# Editing an antibody Fv against a DUF1476 protein

The surface covered by the binder consisted of several helical stretches, rich in charged side chains, and the loops beside them, where glycines left the backbone accessible. It belonged to the target, a DUF1476 domain-containing protein from Hyphomicrobiales. Every structure here was predicted and every outcome came from comparing computed interfaces; nothing was measured.

Target sequence: MASVDDGARTILRNKLLGRWAAEKLGMTGRDAEAYADSLARKALDPAHSDVFSKIRKDFDAAGIQESDAWILHVMTELTLKAGNLMPTATGGSTDAAAVTLARNLMSR

Starting Fv: VH: QVQLVQSGAEVKKPGASVKVSCKASGYTFTRYGMHWVRQAPGQGLEWMGRISSGDGSAKYAPRLQDRVTMTRDTSTSTVYMELSSLRSEDTAVYYCARLRAMSFEYWGQGTTVTVSS VL: DVVMTQSPLSLPVTLGQPASISCKSSQSLNPSDPITYLNWFQQRPGQSPRRLIYWASNRDSGVPDRFSGSGSGTDFTLKISRVEAEDVGVYYCMQGPDALKTFGQGTRLEIK

The two are predicted to dock like this:
């Protein structure tokens, strides 16, 4: 059932999740986007695609209080959001830029 | 502005305990952890541990875990580091530090602890 | 534990000349992560440490552009293109990926 759009949805979900995690880690601007991009690209590395474990490790290293259950809840919500954005995202919004990135990464 | 202000210098005898405070301001205290790093005279930096300010959970360097305790008071935005069974080798400047972008961007001014017989 | 090894430990430099400090980790700092949490701090005499570089190569706010960081995996370098008198102090690398933070031993930079 995998397709280019299914892979792109995973990249997009990881990008959105990375933005959330970056904010928790105190990152702003270019640093936050670089962190989000790094998580997005994990979908392209099957051996190291576990973004939950990455976020858990970063939060623990930084001393950020978020439960495993809450991180997983955020991942579920953003999986749904990524699915909703893929068919119709257009224009100059932050979400549209993230969809474009995800599709470009999958087309390579 | 993020500021970390530490308690004043301490002189202790071997076998005693010391409790150093670090008061944070300029950010949401409970969202970030606080780390402690010490530096003996003429020596390098040694990470001691960190505490999550939100729930008070801590992780300590293995060398110190039997003697160090970190706590916090969310009502005053203050973190405490207590080191027990002091020895002369514990003479050092003690720093609190907070991470930003996975690195210590903010440091306290340091607290000198002197352990002398 | 991730061991961080700096060289040299003592670095006398003529004012205006370049300086280079090496930091090596016992484990790769970015085996699956394109962002490398390698940090450089400066400690001037009598002061708290100050962050210079984060993520191996990003200069912190207010850090002069004569400071640059590079490297990946296990090998990292801090360079000062032209040493100034205010650069005297001790420089430390630190690994960030592990919850157990570890620093290099420090490199003491002096003007000779």
């Amino acid at each position: 059932m995998a397709s280019v759009d299914d892979g792109a949805r995973t990249i997009l979900r990881n990008k959105l999740l990375g933005r959330w995690a970056a904010e928790k880690l105190g990152m702003t601007g270019r640093d936050a986007e670089a962190y989000a991009d790094s998580l997005a690209r994990k979908a392209l590395d099957p051996a190291h695609s576990d973004v939950f474990s990455k976020i858990r490790k970063d939060f623990d290293a930084a001393g950020i209080q978020e439960s495993d259950a809450w991180i997983l809840h955020v991942m579920t919500e953003l999986t749904l959001k990524a699915g909703n954005l893929m068919p119709t995202a257009t224009g100059g919004s932050t979400d549209a830029a993230a969809v474009t990135l995800a599709r470009n990464l999958m087309s390579r | 502005q993020v500021q970390l202000v530490q308690s004043g210098a301490e002189v202790k005898k071997p076998g005693a305990s010391v409790k150093v405070s670090c008061k944070a301001s300029g950010y949401t205290f409970t969202r970030y952890g606080m780390h402690w790093v010490r530096q003996a005279p003429g020596q390098g930096l040694e990470w001691m541990g960190r505490i999550s300010s939100g729930d008070g959970s801590a992780k300590y360097a293995p060398r110190l875990q039997d003697r160090v305790t970190m706590t916090r008071d969310t009502s005053t935005s203050t973190v405490y580091m207590e080191l027990s069974s002091l020895r002369s080798e514990d003479t050092a400047v003690y720093y609190c530090a907070r991470l930003r972008a996975m690195s210590f961007e903010y440091w306290g001014q340091g607290t000198t602890v002197t352990v002398s017989s | 534990d991730v061991v961080m090894t700096q060289s040299p430990l003592s670095l006398p430099v003529t004012l205006g000349q370049p300086a280079s400090i090496s930091c090596k980790s016992s484990q790769s700092l970015n085996p699956s992560d394109p962002i490398t949490y390698l940090n450089w701090f400066q400690q001037r005499p009598g002061q708290s440490p100050r962050r210079l570089i984060y993520w191996a190569s990003n200069r912190d706010s207010g850090v002069p552009d004569r400071f640059s960081g590079s490297g990946s995996g296990t090998d990292f370098t801090l360079k000062i293109s032209r040493v100034e008198a205010e650069d005297v102090g001790v420089y430390y690398c630190m690994q960030g990926p592990d919850a157990l933070k570890t620093f290099g031993q420090g490199t003491r930079l002096e003007i000779k």

Numbering runs sequentially along each chain rather than by an antibody scheme. Binder residues are marked VH or VL, and unmarked residues belong to the target.

In the starting model, CDR-H3 reached Leu25, Gly26, Thr28, Asp58 and Ala62, while CDR-H2 met Asp60, Gly63 and Gln65. VL covered the helix bearing Asp31 and Ser38 and extended to His48, Lys54 and Asp58. Each design was made from, and compared with, the best one so far, called the parent.

## The VH loops and CDR-L1

Consider first VH M102F with VL S32G. The pair was predicted to hurt binding. VH Met102 had rested against Leu25 and Asp58, and the phenylalanine reached Met27 and Ala61 as well. VL Gly32 exchanged the serine's contact with His48 for a hydrogen bond from its backbone to Lys42. Despite other gains nearby, VL Tyr37 lost its hydrogen bonds to Lys54 and Asp58. That loss may have outweighed the added packing, though neither edit could be blamed separately.

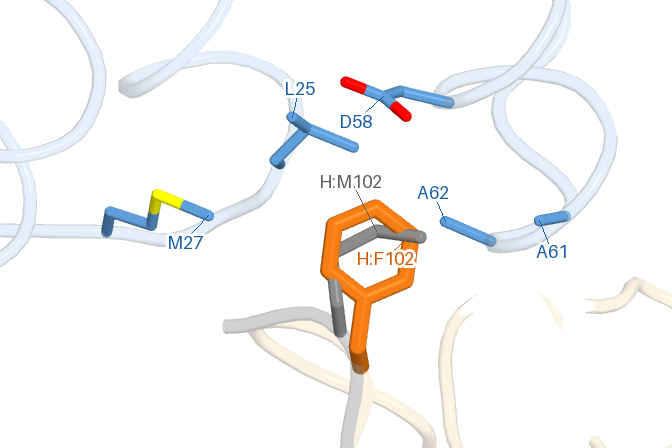
VH M102F, with the old side chain in gray, the new one in orange, and target Leu25, Met27, Asp58, Ala61 and Ala62 in blue. Here and below, any dashes link polar atoms that lie close in one sampled model; a bond that most other predictions lack is treated as absent in the text.

Carrying VH S52H and VH A101H, the Fv was expected to bind far less readily. VH Ser52 had hydrogen-bonded to the Gly63 backbone, and VH Ala101 had grazed Leu25, Met27 and Asp31. The variant could not be placed reliably on the target. Crowding by an imidazole ring at either site was a plausible cause.

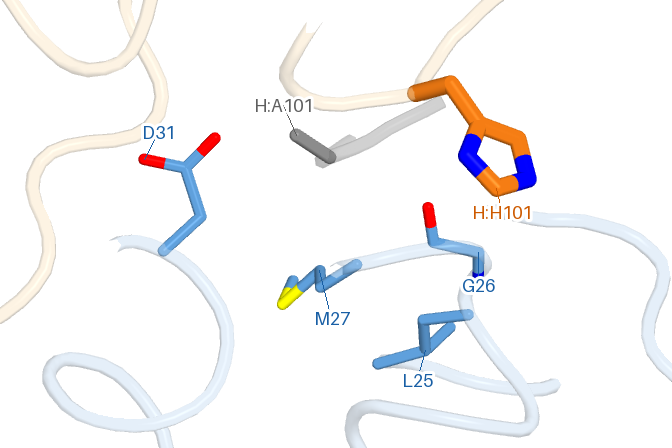
VH A101H, overlaid on the parent's pose, with target Leu25, Gly26, Met27 and Asp31.

For the design with VH T30Y and VH D55L, the modelled interface bound about the same. VH position 30 made no lasting contact with either side chain. VH Leu55 lay against Gln65 as the aspartate had, adding a hydrogen bond through its own backbone. The negative charge there seemed dispensable, but the starting Fv remained the parent.

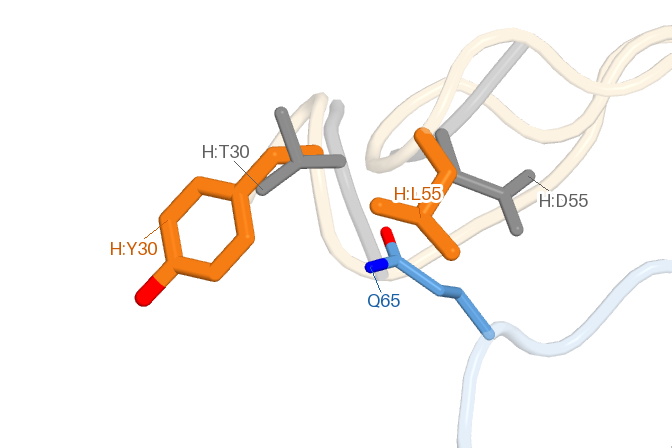
VH D55L and VH T30Y, shown with target Gln65.

## CDR-L2 and CDR-L3

Following VL W55V and VL D98V, the complex was predicted to be far less stable. VL Trp55 had covered Met27, Asp31 and Ala34, whereas VL Asp98 had only brushed Ala61. No dependable arrangement emerged for the variant. Suspicion fell on the lost tryptophan, whose broad face valine cannot match, but the paired edits left the question open.

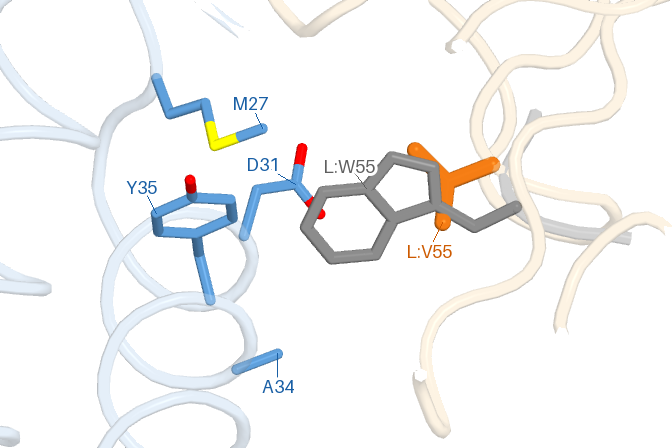
VL W55V, with target Met27, Asp31, Ala34 and Tyr35.

Taken alone, VL W55H came out far behind the parent in predicted binding. Again the binding geometry was uncertain, so replacing the tryptophan was enough to unsettle the model. Histidine is aromatic but smaller and more polar, which suggested that the patch around Met27 and Ala34 needed the large nonpolar surface of an indole. The tryptophan stayed.

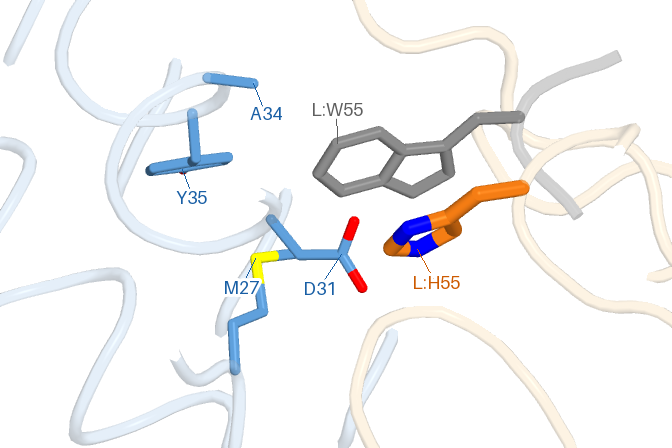
VL W55H, with target Met27, Asp31, Ala34 and Tyr35.

## CDR-H3 and the neighboring VL loops

VH R100S likely made the Fv a tighter binder, according to the prediction. The arginine had hydrogen-bonded to Thr28 and the Gly26 backbone. Serine simply sat against Gly26, and VH Met102 lost its contact with Leu25. The contacts alone did not explain the gain; perhaps ordering and desolvating a long, charged side chain had cost more than its bonds repaid. This design became the parent.

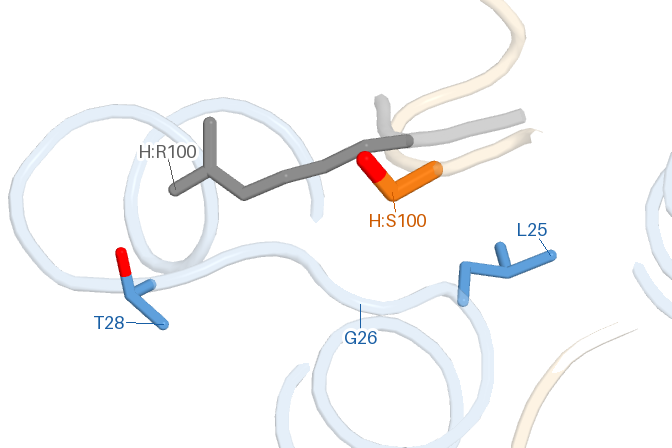
VH R100S, with target Leu25, Gly26 and Thr28.

Consider next VL D98H. It was predicted to help binding, and it was carried forward. Histidine, like aspartate, only skimmed Ala61. Elsewhere, VH Met102 gained contact with Ala62, and the backbone of VH Asp55 lost a hydrogen bond to Gln65. Removing a negative charge near the helix carrying Asp58 and Asp60 may have helped, but no direct contact accounted for the result.

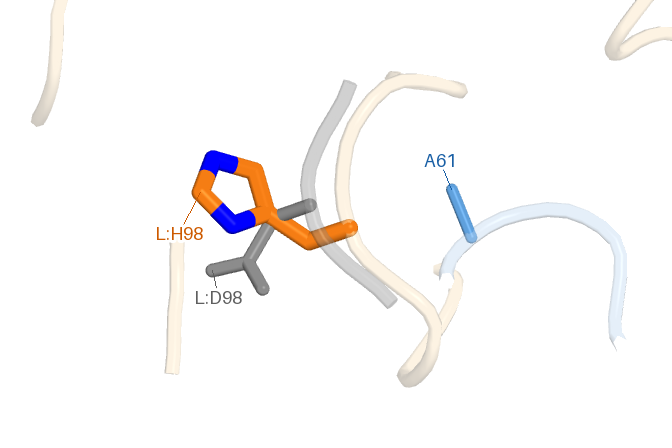
VL D98H, shown with target Ala61.

With VH A101S and VL D33E added, the Fv was expected to bind more readily. VH Ser101 kept the alanine's backbone-to-backbone hydrogen bond with Leu25 and traded packing against Met27 for a hydrogen bond to Asp31. A small hydroxyl is well suited to meeting a carboxylate in limited space. VL Asp33 had formed salt bridges with Lys42 and Lys54; glutamate retained the first and still leaned on Lys54. VL Ser32 also gained a hydrogen bond to His48, while VL Ile35 left Tyr35. Both edits entered the parent, their separate contributions unknown.

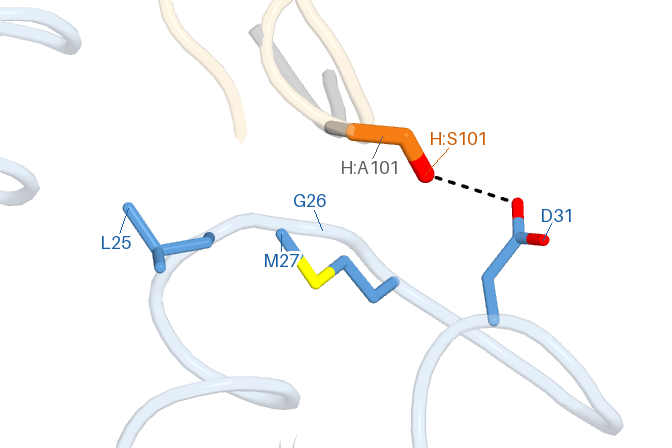
VH A101S, with target Leu25, Gly26, Met27 and Asp31.

For the VH S100K design, the computed interface bound far worse. Lysine preserved the contact with Gly26 and added a hydrogen bond to Thr28. However, hydrogen bonds disappeared between VH Ser101 and Leu25, VL Ser32 and His48, and VL Tyr37 and Lys54. In this background, reaching Thr28 apparently came at the expense of the fit elsewhere, and serine was retained.

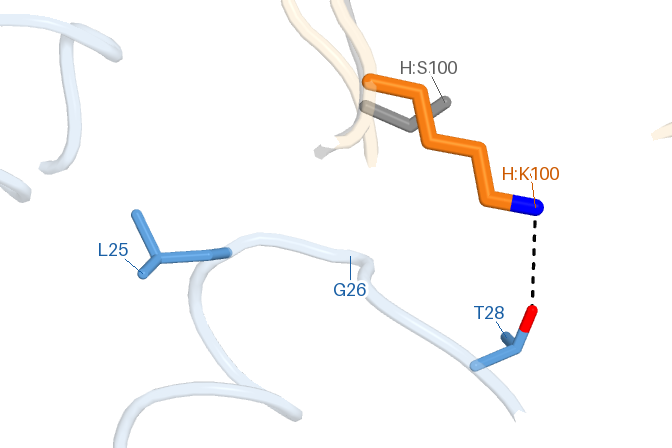
VH S100K, with target Leu25, Gly26 and Thr28.

## CDR-H1 and the target's glycines

Following VH Y32F, the modelled complex was much less stable. The tyrosine had lain against Gly26. With phenylalanine the Fv shifted, leaving the ring in only glancing contact with Lys24, Gly63 and Ile64. VH Arg31 came near the like-charged Lys24, and VH Ser57 parted from Gln65. Since only a hydroxyl had been removed, that group may have helped to set the binder's orientation.

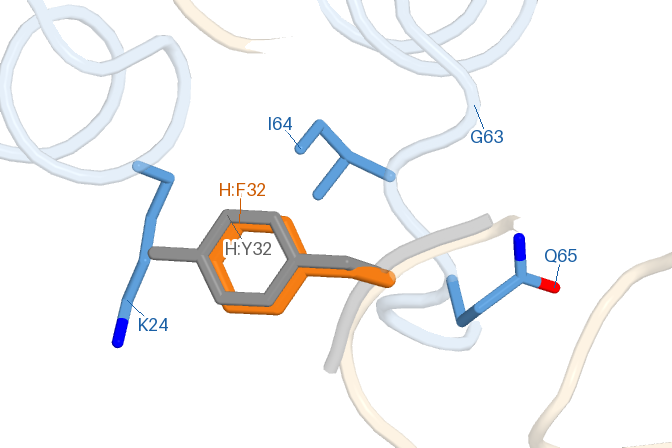
VH Y32F, with the parent overlaid on the new pose, beside target Lys24, Gly63, Ile64 and Gln65.

If tested, VH G33A was expected to come out roughly level with the parent. Glycine had made no persistent contact, whereas alanine touched Gly63. VH His35 and VH Ser52 gained hydrogen bonds to the backbones of Ala62 and Gly63, respectively. Against this, VH Arg31 approached Lys24 and VH Ser57 left Gln65. The changes may have cancelled, and the edit was not kept.

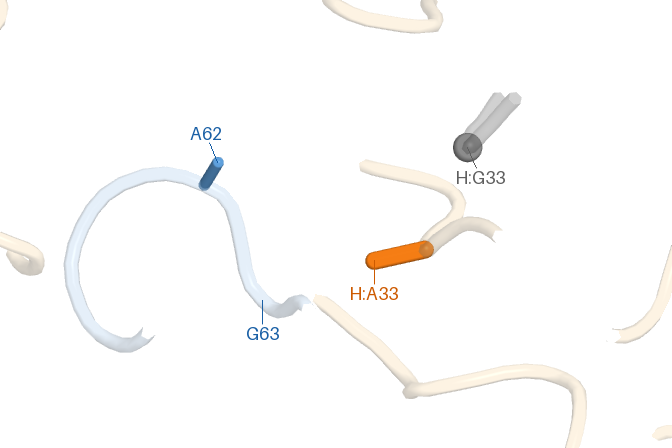
VH G33A, with target Ala62 and Gly63.

## CDR-L3 and CDR-H3

VL P97E left the Fv, by prediction, neither appreciably tighter nor looser. Proline had scarcely reached Ala61, while glutamate lay against Lys57 and formed a salt bridge with it. Surface ion pairs often contribute little because both charges are already well solvated, which may have been the case here. The parent was unchanged.

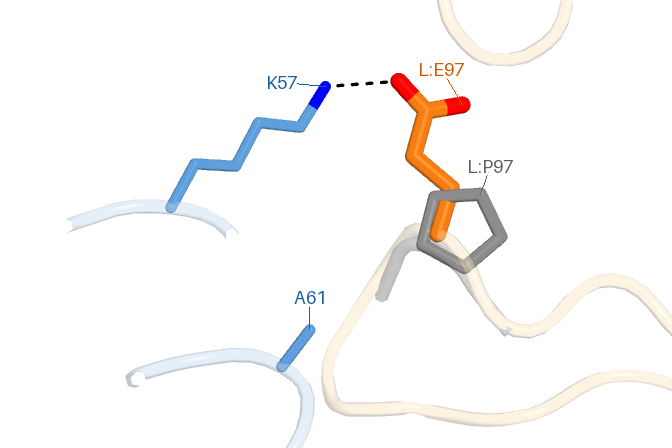
VL P97E, with target Lys57 and Ala61.

Now take VH S100T, which was predicted to hurt binding greatly. Serine had fitted against Gly26, but threonine hardly met it. The salt bridge from VH Arg31 to Glu23 was lost, as was packing by VH Ser57 on Gln65 and VH Met102 on Ala62, although VL gained contacts. Threonine branches close to the backbone, and its extra methyl group may have kept VH from seating properly.

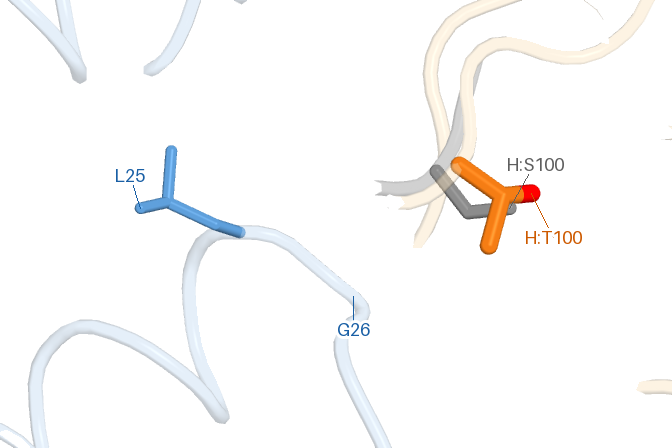
VH S100T, with target Leu25 and Gly26.

Carrying both VH S100K and VL P97E, the Fv was expected to bind much as before. VL Glu97 again paired with Lys57. This time VH Lys100 only grazed Gly26 and Thr28, the bond between VH Ser101 and Leu25 survived, and VH gained hydrogen bonds to the backbones of Asp60, Ala62 and Gly63. An edit that was neutral alone thus appeared to offset a damaging one, a reminder that effects need not add. Neither was adopted.

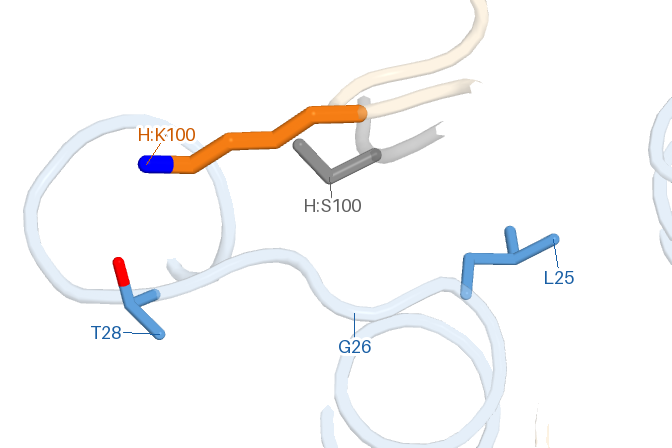
VH S100K in the paired design, with target Leu25, Gly26 and Thr28.

## VH around target Leu25 and Gly26

For the VH Y32W design, predicted binding was far worse. Tryptophan kept the tyrosine's contact with Gly26 and added Leu25. Yet VH Arg31 again neared Lys24, and VH Ser57 lost Gln65. Those changes had also accompanied the neutral VH G33A, so they could not fully explain the decline. Together with the phenylalanine result, this suggested that the site favored tyrosine's particular size and hydroxyl.

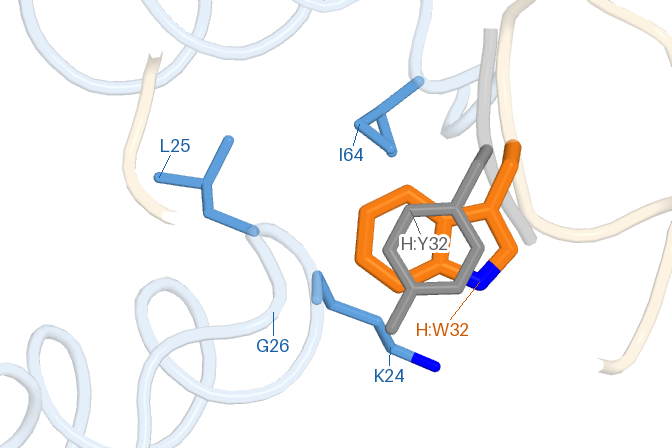
VH Y32W, with the parent overlaid on the new pose, beside target Lys24, Leu25, Gly26 and Ile64.

Following VH S101D, the complex was computed to be far less stable. Serine had hydrogen-bonded to Asp31 and, backbone to backbone, to Leu25. The variant had no trustworthy placement, but in the parent's geometry aspartate would have faced Asp31 with another negative charge. Replacing a hydrogen-bond donor with a repelling group was the probable cause.

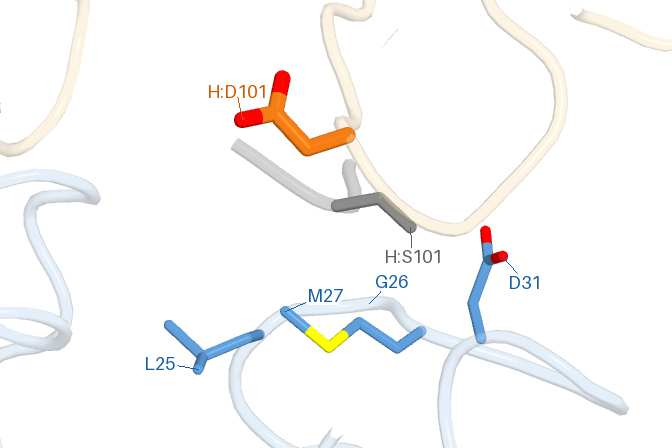
VH S101D, overlaid on the parent's pose, with target Leu25, Gly26, Met27 and Asp31.

## The whole interface

The best design carried VH R100S, VH A101S, VL D33E and VL D98H. Its interface was modelled with confidence, and its predicted binding was far better than that of the starting Fv.

Final Fv: VH: QVQLVQSGAEVKKPGASVKVSCKASGYTFTRYGMHWVRQAPGQGLEWMGRISSGDGSAKYAPRLQDRVTMTRDTSTSTVYMELSSLRSEDTAVYYCARLSSMSFEYWGQGTTVTVSS VL: DVVMTQSPLSLPVTLGQPASISCKSSQSLNPSEPITYLNWFQQRPGQSPRRLIYWASNRDSGVPDRFSGSGSGTDFTLKISRVEAEDVGVYYCMQGPHALKTFGQGTRLEIK

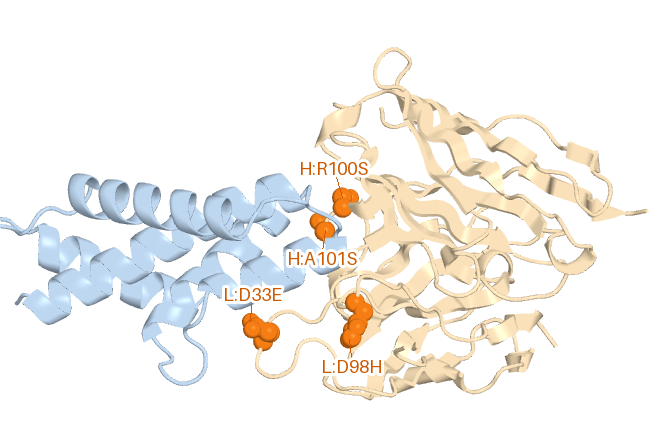
The final complex, with the target in pale blue, the binder in pale orange, and side chains that differ from the start as orange spheres.

In CDR-H3, the predictions favored small polar residues: VH Ser100 against Gly26, and VH Ser101, introduced together with VL Glu33, bonding to Leu25 and Asp31. Beside them, the nonpolar VH Leu99 and VH Met102 covered the helix around Ala62. The predictions also favored specific aromatics, VH Tyr32 at Gly26 and VL Trp55 over Met27 and Asp31. Polar support came from VL Tyr37 at Lys54 and Asp58, VL Tyr54 at Asp31, and the acidic VL Glu33 at Lys42. Histidine was preferred to aspartate at VL position 98.

The models argued against shrinking VL Trp55, exchanging VH Tyr32 for phenylalanine or tryptophan, and placing an acid opposite Asp31 at VH position 101. They also disfavored branched or long, positive side chains at VH position 100, although lysine was tolerated alongside VL P97E.